User: The target is a bacterial type II toxin-antitoxin system HicB family antitoxin.

Target sequence: MKREFMVYIQWDAESKMFIGTVPALPAAHSYAPTIELLRENIKEAIELVLEDHGESYEDMPTFISLESISIAG

Starting nanobody, numbered sequentially along the chain: EVQLVESGGGLVQPGGSLRLSCAASGGTSGSVSWGWFRQAPGKEREFVAAILTRSGYTAYADSVKGRFTISADNSKNTAYLQMNSLKPEDTAVYYCAKQSVPRPLDWGQGTLVTVSS

Co-folded model of the target and the binder:
């Protein structure tokens, strides 16, 4: 059965790289110069983390939302 | 700790070939991908090529497609960049990079490639 993981993708202007992180699997992350390569990298990173610690992630928190919260500048 | 050491740089004439190597020592687990980047004097570092260690998926910058080939020997924890049909605009310091989890991206020290007649 396939499992889906949410990936948070950011652009880092200093390195000129996209950064992908996986909230449910904090050890899984990747850097890549294109989003296409980032997706390939992060897929393998997720698979590697699950192979090492798969049973440890059985009770992962359920994703609800990603929200923007403003604070006074 | 992962250490990356590039080798194979040098001076070559236009149209020539070089093969770069990047050997990793220390950590071998969690390997995701290898990458090559380059930086010419006064320019930003740019992506050259990448290869995923498990699937073998490759990606190249448009400027090097058809001339450069990335490969890896996972048993030797080493990546390679075969550079053919070299042009003066390929002159740069070439850096290898290694993606491993849970580590930050690791970088080598660079090897100089000069393409000049």
């Amino acid at each position: 059965m396939k499992r889906e993981f949410m990936v948070y993708i950011q652009w880092d202007a200093e390195s000129k790289m996209f950064i992908g992180t996986v909230p449910a699997l904090p050890a899984a992350h990747s850097y890549a110069p294109t989003i296409e390569l980032l997706r390939e990298n992060i897929k393998e990173a997720i698979e590697l983390v699950l192979e090492d610690h798969g049973e440890s992630y059985e009770d992962m928190p359920t994703f609800i939302s990603l929200e923007s919260i403003s604070i006074a500048g | 700790e992962v250490q990356l050491v590039e080798s194979g740089g040098g001076l070559v004439q236009p149209g020539g070939s070089l093969r770069l190597s990047c050997a990793a020592s220390g950590g071998t687990s969690g390997s995701v991908s290898w990458g090559w980047f380059r930086q010419a004097p006064g320019k930003e570092r740019e992506f050259v090529a990448a290869i995923l260690t498990r699937s073998g998926y490759t990606a190249y910058a448009d400027s090097v497609k058809g001339r450069f080939t990335i490969s890896a020997d996972n048993s030797k924890n080493t990546a390679y960049l075969q550079m053919n049909s070299l042009k003066p605009e390929d002159t740069a310091v070439y850096y290898c990079a290694k993606q491993s989890v849970p580590r930050p991206l690791d970088w080598g020290q660079g090897t100089l490639v000069t393409v000049s007649s």

All structures and binding effects here are computed predictions rather than laboratory measurements.

Could the binder substitution Arg103Lys weaken the predicted interaction?

Expert: Unlikely; it should stay similar, so the starting design remains the template, the best design so far. In CDR3, Arg103 hydrogen-bonds through its backbone to target His29, whereas lysine makes no lasting contact. The arginine side chain therefore seems dispensable.

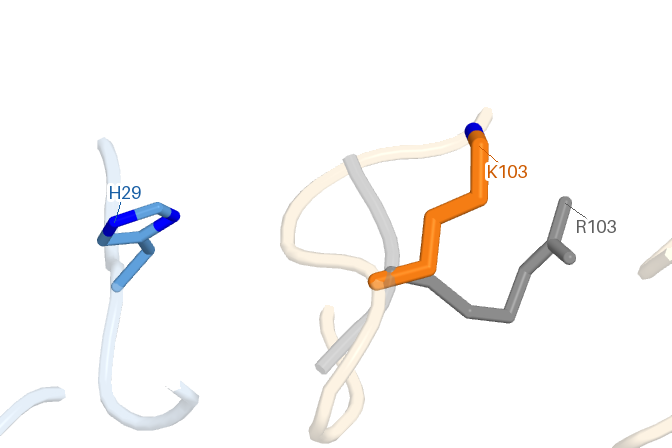
Arg103Lys beside target His29, with the old side chain gray, the new one orange and the target blue. Each close-up shows one of several predicted models, with close polar atoms joined by dashes; the text goes by what most predictions agree on, which may be fewer bonds.

User: Would Gly30Arg with Arg103Gly be expected to bind less well than the template?

Expert: No, it is predicted to bind better, and becomes the template. In CDR1, Gly30 only grazes target Leu48; arginine lies against that leucine and forms salt bridges with target Glu51 and Asp52. In CDR3, Gly103 keeps the backbone hydrogen bond to target His29. Placing positive charge by the acidic helix plausibly helps, though neither substitution is tested alone.

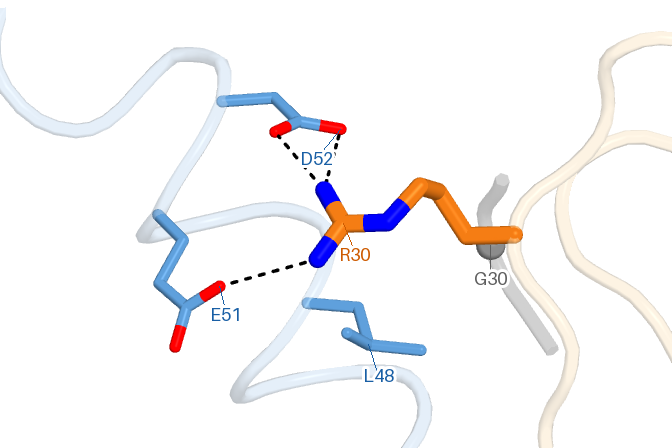
Gly30Arg with target Leu48, Glu51 and Asp52.

User: Is Gln99Arg predicted to be better, worse or the same as the template?

Expert: Far worse, so it is dropped. Gln99 in CDR3 rests against target Ser30 and hydrogen-bonds to the backbone of target Tyr31. The arginine variant cannot be placed reliably, so its contacts are unknown. A longer, charged side chain may fit poorly beside this strand.

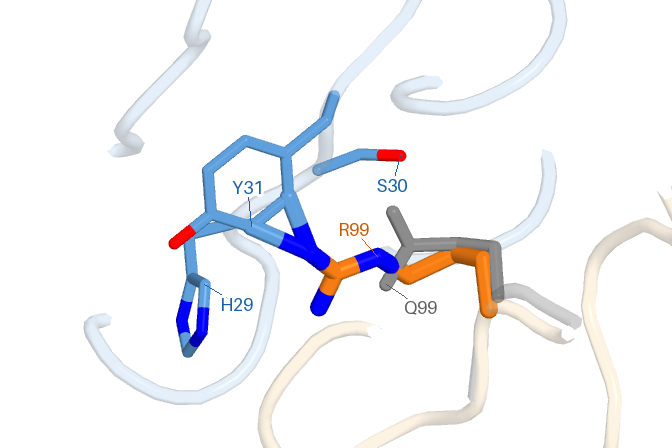
Gln99Arg with target His29, Ser30 and Tyr31.

User: True or false: Leu52Ile with Thr53Ile would outperform the template in predicted binding.

Expert: True, it should outperform it, and both CDR2 substitutions are kept. Ile52 touches target Glu40, Asn41 and Glu44, as leucine does. Thr53 skims target Glu44, while Ile53 has no persistent contact. That glutamate loses its hydrogen bonds to binder Ser55 but gains a salt bridge with binder Arg54 and contact with binder Val32. The benefit may come from the loop settling differently, and cannot be assigned to either substitution.

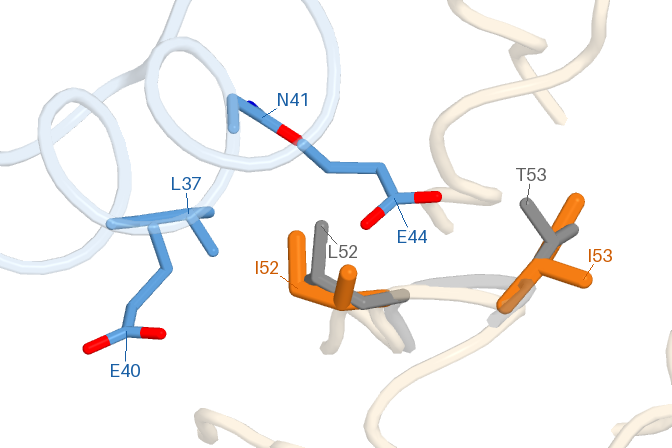
Leu52Ile and Thr53Ile with target Leu37, Glu40, Asn41 and Glu44.

User: Rank Ser33Phe against the template: which is predicted to bind more strongly?

Expert: The template is, so Ser33 stays. This CDR1 serine hydrogen-bonds to target Asn41, while phenylalanine can only press against it. Binder Gln99 also loses its hydrogen bond to the target Tyr31 backbone. Despite new contacts elsewhere, a bulky ring seems a poor replacement for a small hydroxyl here.

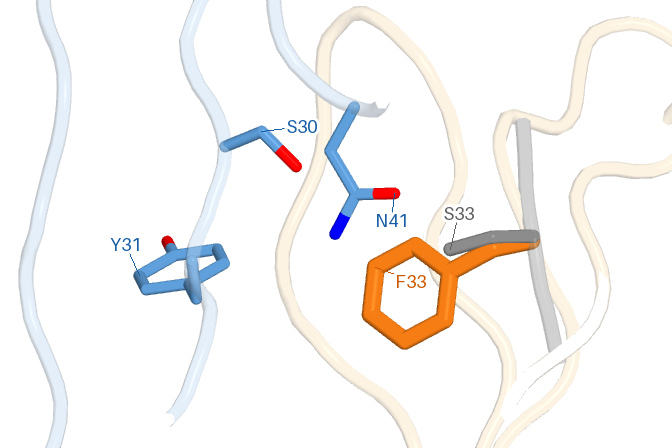
Ser33Phe with target Ser30, Tyr31 and Asn41.

User: If Arg54Lys were made, would predicted binding suffer?

Expert: Yes, it is expected to suffer, and arginine stays. Arg54 in CDR2 lies along target Glu44 and Leu48, forming salt bridges with Glu44, Glu47 and Glu51. Lysine keeps the packing and adds a backbone hydrogen bond to target Glu44, but pairs its charge only with Glu51. Arginine's broad guanidinium group may suit this acidic patch better than a compact amine.

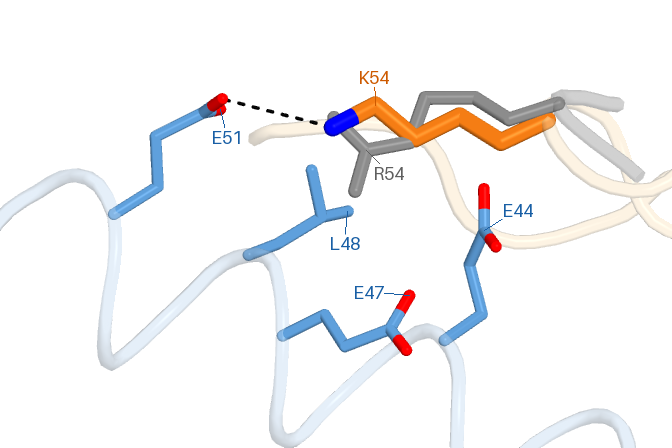
Arg54Lys with target Glu44, Glu47, Leu48 and Glu51.

User: Could Val32Leu weaken the modelled interaction?

Expert: Unlikely; it should stay similar, leaving the template unchanged. Either side chain at this CDR1 position meets target Asn41, Glu44 and Ala45. The extra carbon seems tolerated but reaches nothing new.

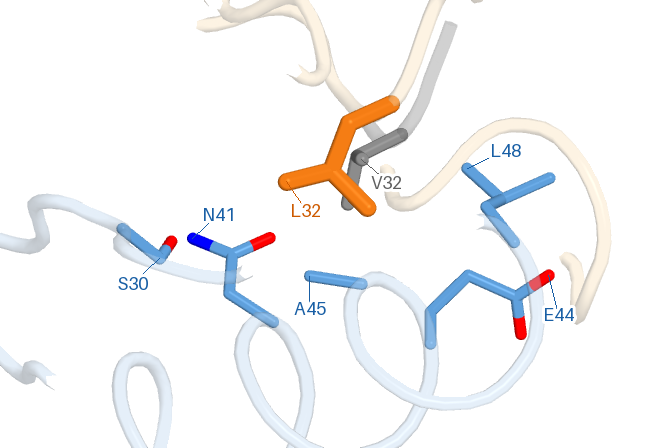
Val32Leu with target Ser30, Asn41, Glu44, Ala45 and Leu48.

User: Would Ile52Thr with Gln99Ile be expected to bind less well than the template?

Expert: Yes, far less well in the prediction, so the pair is discarded. In CDR2, Thr52 gives up isoleucine's contact with target Asn41 and hydrogen-bonds to target Glu44, which loses its salt bridge with binder Arg54. In CDR3, Ile99 leans on target Tyr31 instead of hydrogen-bonding to its backbone. Losing nonpolar bulk at position 52 could be costly, but this step cannot separate the substitutions.

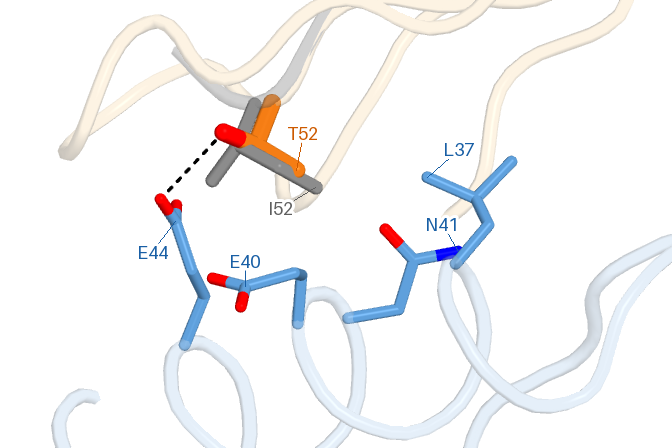
Ile52Thr with target Leu37, Glu40, Asn41 and Glu44.

User: For predicted binding, is Tyr57Arg better, worse or the same as the template?

Expert: Far worse, and tyrosine is retained. Tyr57 in CDR2 covers target Leu37 and Glu40. Arginine keeps only the Glu40 contact and forms no salt bridge there. An aromatic ring over the nonpolar leucine appears more useful than extra positive charge.

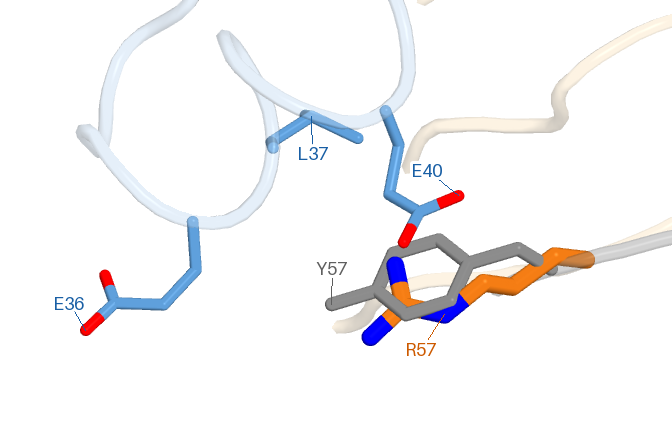
Tyr57Arg with target Glu36, Leu37 and Glu40.

User: True or false: Gly103His would outperform the template in modelled binding.

Expert: False, the two are predicted to tie, so glycine stays. Histidine loses this CDR3 position's backbone hydrogen bond to target His29 and only brushes it, while binder Pro102 gains contact with target Ala27. These changes may offset each other.

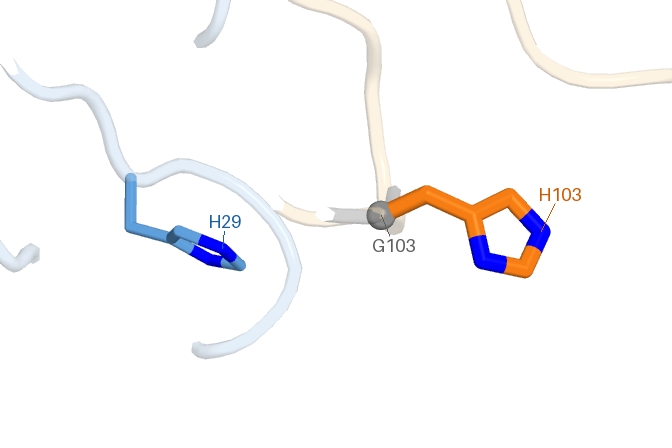
Gly103His with target His29.

User: Rank Pro102Phe against the template: which has the stronger computed binding?

Expert: The template does, and it stands. Pro102 in CDR3 hardly reaches target Ala27. Phenylalanine sits against it, but binder Val101 loses contact with target Ala45, and binder Arg54 its salt bridge with target Glu47. The ring may be awkward for this loop, though the contacts alone do not settle the cause.

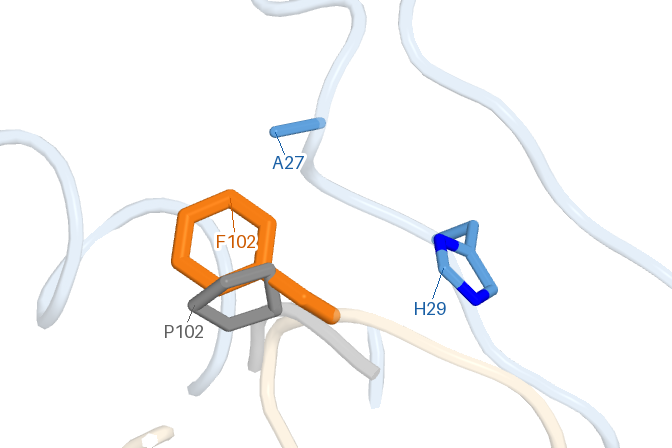
Pro102Phe with target Ala27 and His29.

User: If Val32Ile and Arg54Asn were made together, would predicted binding suffer?

Expert: Yes, it should suffer, so neither is kept. Ile32 in CDR1 preserves valine's contacts and adds target Leu48. Asn54 in CDR2 hydrogen-bonds to target Glu44 but loses arginine's salt bridges and its contact with Leu48. Lost charge and reach are a likely explanation, although the substitutions are not tested separately.

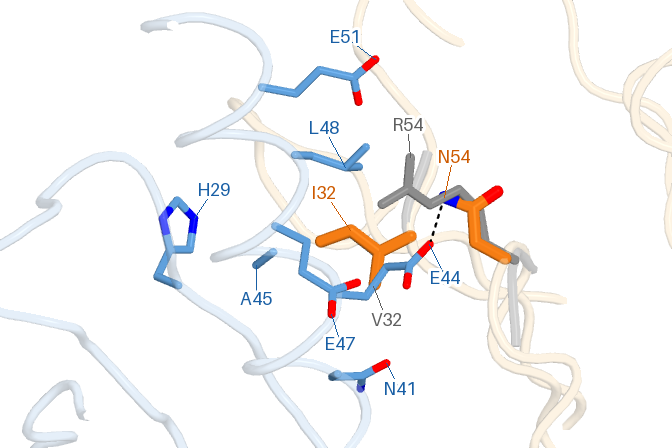
Val32Ile and Arg54Asn with target His29, Asn41, Glu44, Ala45, Glu47, Leu48 and Glu51.

User: Could Ile52Arg with Arg54Ile weaken the predicted interaction?

Expert: Yes, it likely weakens it greatly, and the template is unchanged. In CDR2, Ile52 fits against target Glu40, Asn41 and Glu44, while Arg54 pairs with the helix's glutamates. The variant yields no trustworthy bound structure. Exchanging the nonpolar and charged side chains may mismatch either site or both.

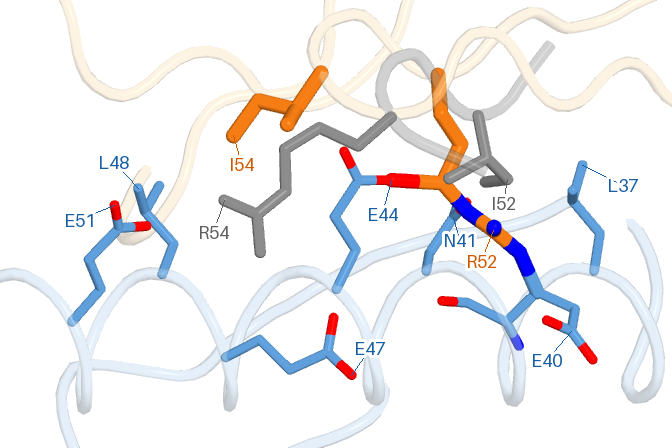
Ile52Arg and Arg54Ile with target Leu37, Glu40, Asn41, Glu44, Glu47, Leu48 and Glu51.

User: Is Gln99Ile alone predicted to be better, worse or the same as the template?

Expert: About the same, so glutamine stays. Isoleucine replaces the hydrogen bond to the target Tyr31 backbone with packing against that residue, and binder Gly103 loses its bond to target His29. Packing apparently compensates. This points to Ile52Thr, alone or in combination, as the source of the large predicted loss when it accompanies Gln99Ile.

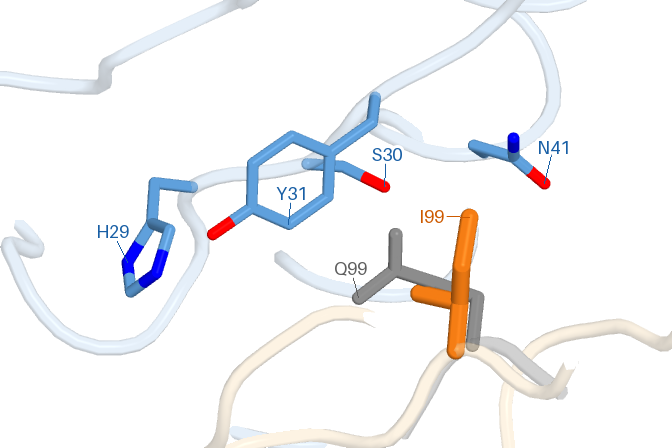
Gln99Ile with target His29, Ser30, Tyr31 and Asn41.

User: True or false: Leu105Trp would outperform the template in computed binding.

Expert: False, it should underperform, and is set aside. Leu105 in CDR3 rests on target Tyr31. Tryptophan keeps that contact, hydrogen-bonds to the Tyr31 backbone and reaches target Met17, but binder Val101 comes away from target Leu48. The large indole may displace the loop, costing more than its new contacts provide.

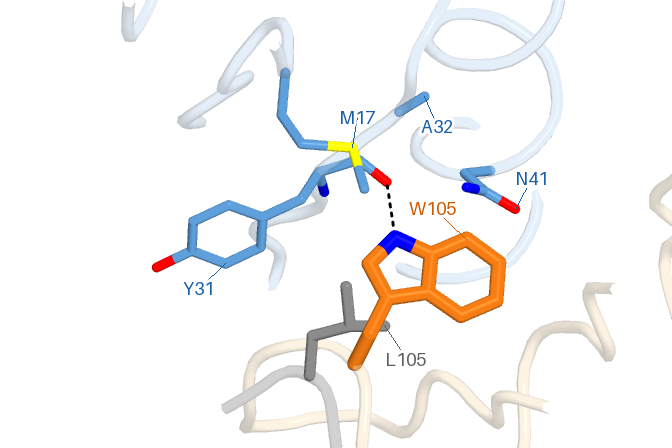
Leu105Trp with target Met17, Tyr31, Ala32 and Asn41.

User: Rank Pro102Gly against the template: which is expected to bind more strongly?

Expert: The variant appears stronger in the prediction and becomes the template. Where proline scarcely meets target Ala27, glycine forms a backbone-to-backbone hydrogen bond with it. Glycine has the amide hydrogen and flexibility that proline lacks, which may let CDR3 fit this target loop. Elsewhere, binder Ile52 gains target Leu37, and binder Arg54 and Ser55 gain backbone hydrogen bonds to target Glu44. Arg54 loses its salt bridges with target Glu44 and Glu47, and binder Val101 its contact with target Ala45, so these seem inessential.

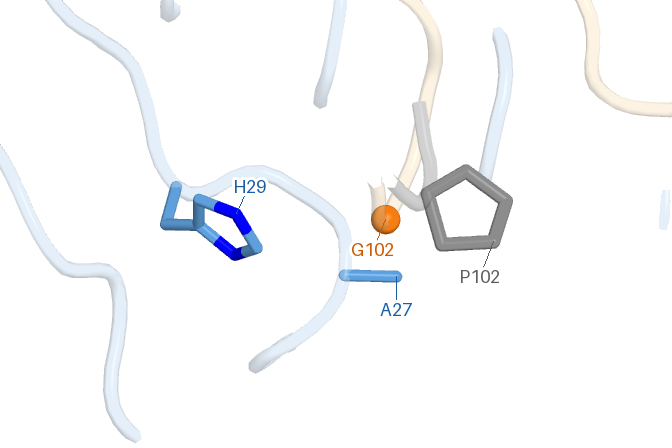
Pro102Gly with target Ala27 and His29.

User: Which design is best overall?

Expert: The one carrying Gly30Arg, Leu52Ile, Thr53Ile, Pro102Gly and Arg103Gly. It is predicted to bind far better than the start, with a confidently modelled interface.

Final sequence: EVQLVESGGGLVQPGGSLRLSCAASGGTSRSVSWGWFRQAPGKEREFVAAIIIRSGYTAYADSVKGRFTISADNSKNTAYLQMNSLKPEDTAVYYCAKQSVGGPLDWGQGTLVTVSS

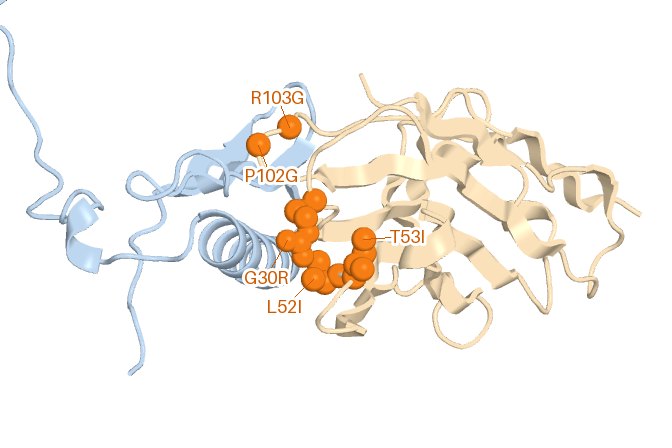
The final complex, with the target pale blue, the binder pale orange and side chains that differ from the start as orange spheres.

User: What does this target want from a binder?

Expert: Along the target's acidic helix, the predictions favor arginines at binder positions 30 and 54, long enough to cover target Leu48 and reach nearby carboxylates. They also favor aliphatic side chains at binder positions 32 and 52, a small hydrogen-bonding serine at 33 facing target Asn41, and tyrosine at 57 over target Leu37.

In CDR3, they favor glycine at 102 for backbone pairing with target Ala27, and leucine at 105 against target Tyr31. Binder position 99 accepts glutamine or isoleucine, and 103 is tolerant. Binder Val101 and framework Phe37, Phe47 and Ala50 add nonpolar packing, and binder Glu44 pairs with target Lys16, though no step varies them.

The predictions disfavor bulky aromatics at binder positions 33, 102 and 105, arginine at 57 or 99, replacing Arg54 even with lysine, and probably polar side chains at 52.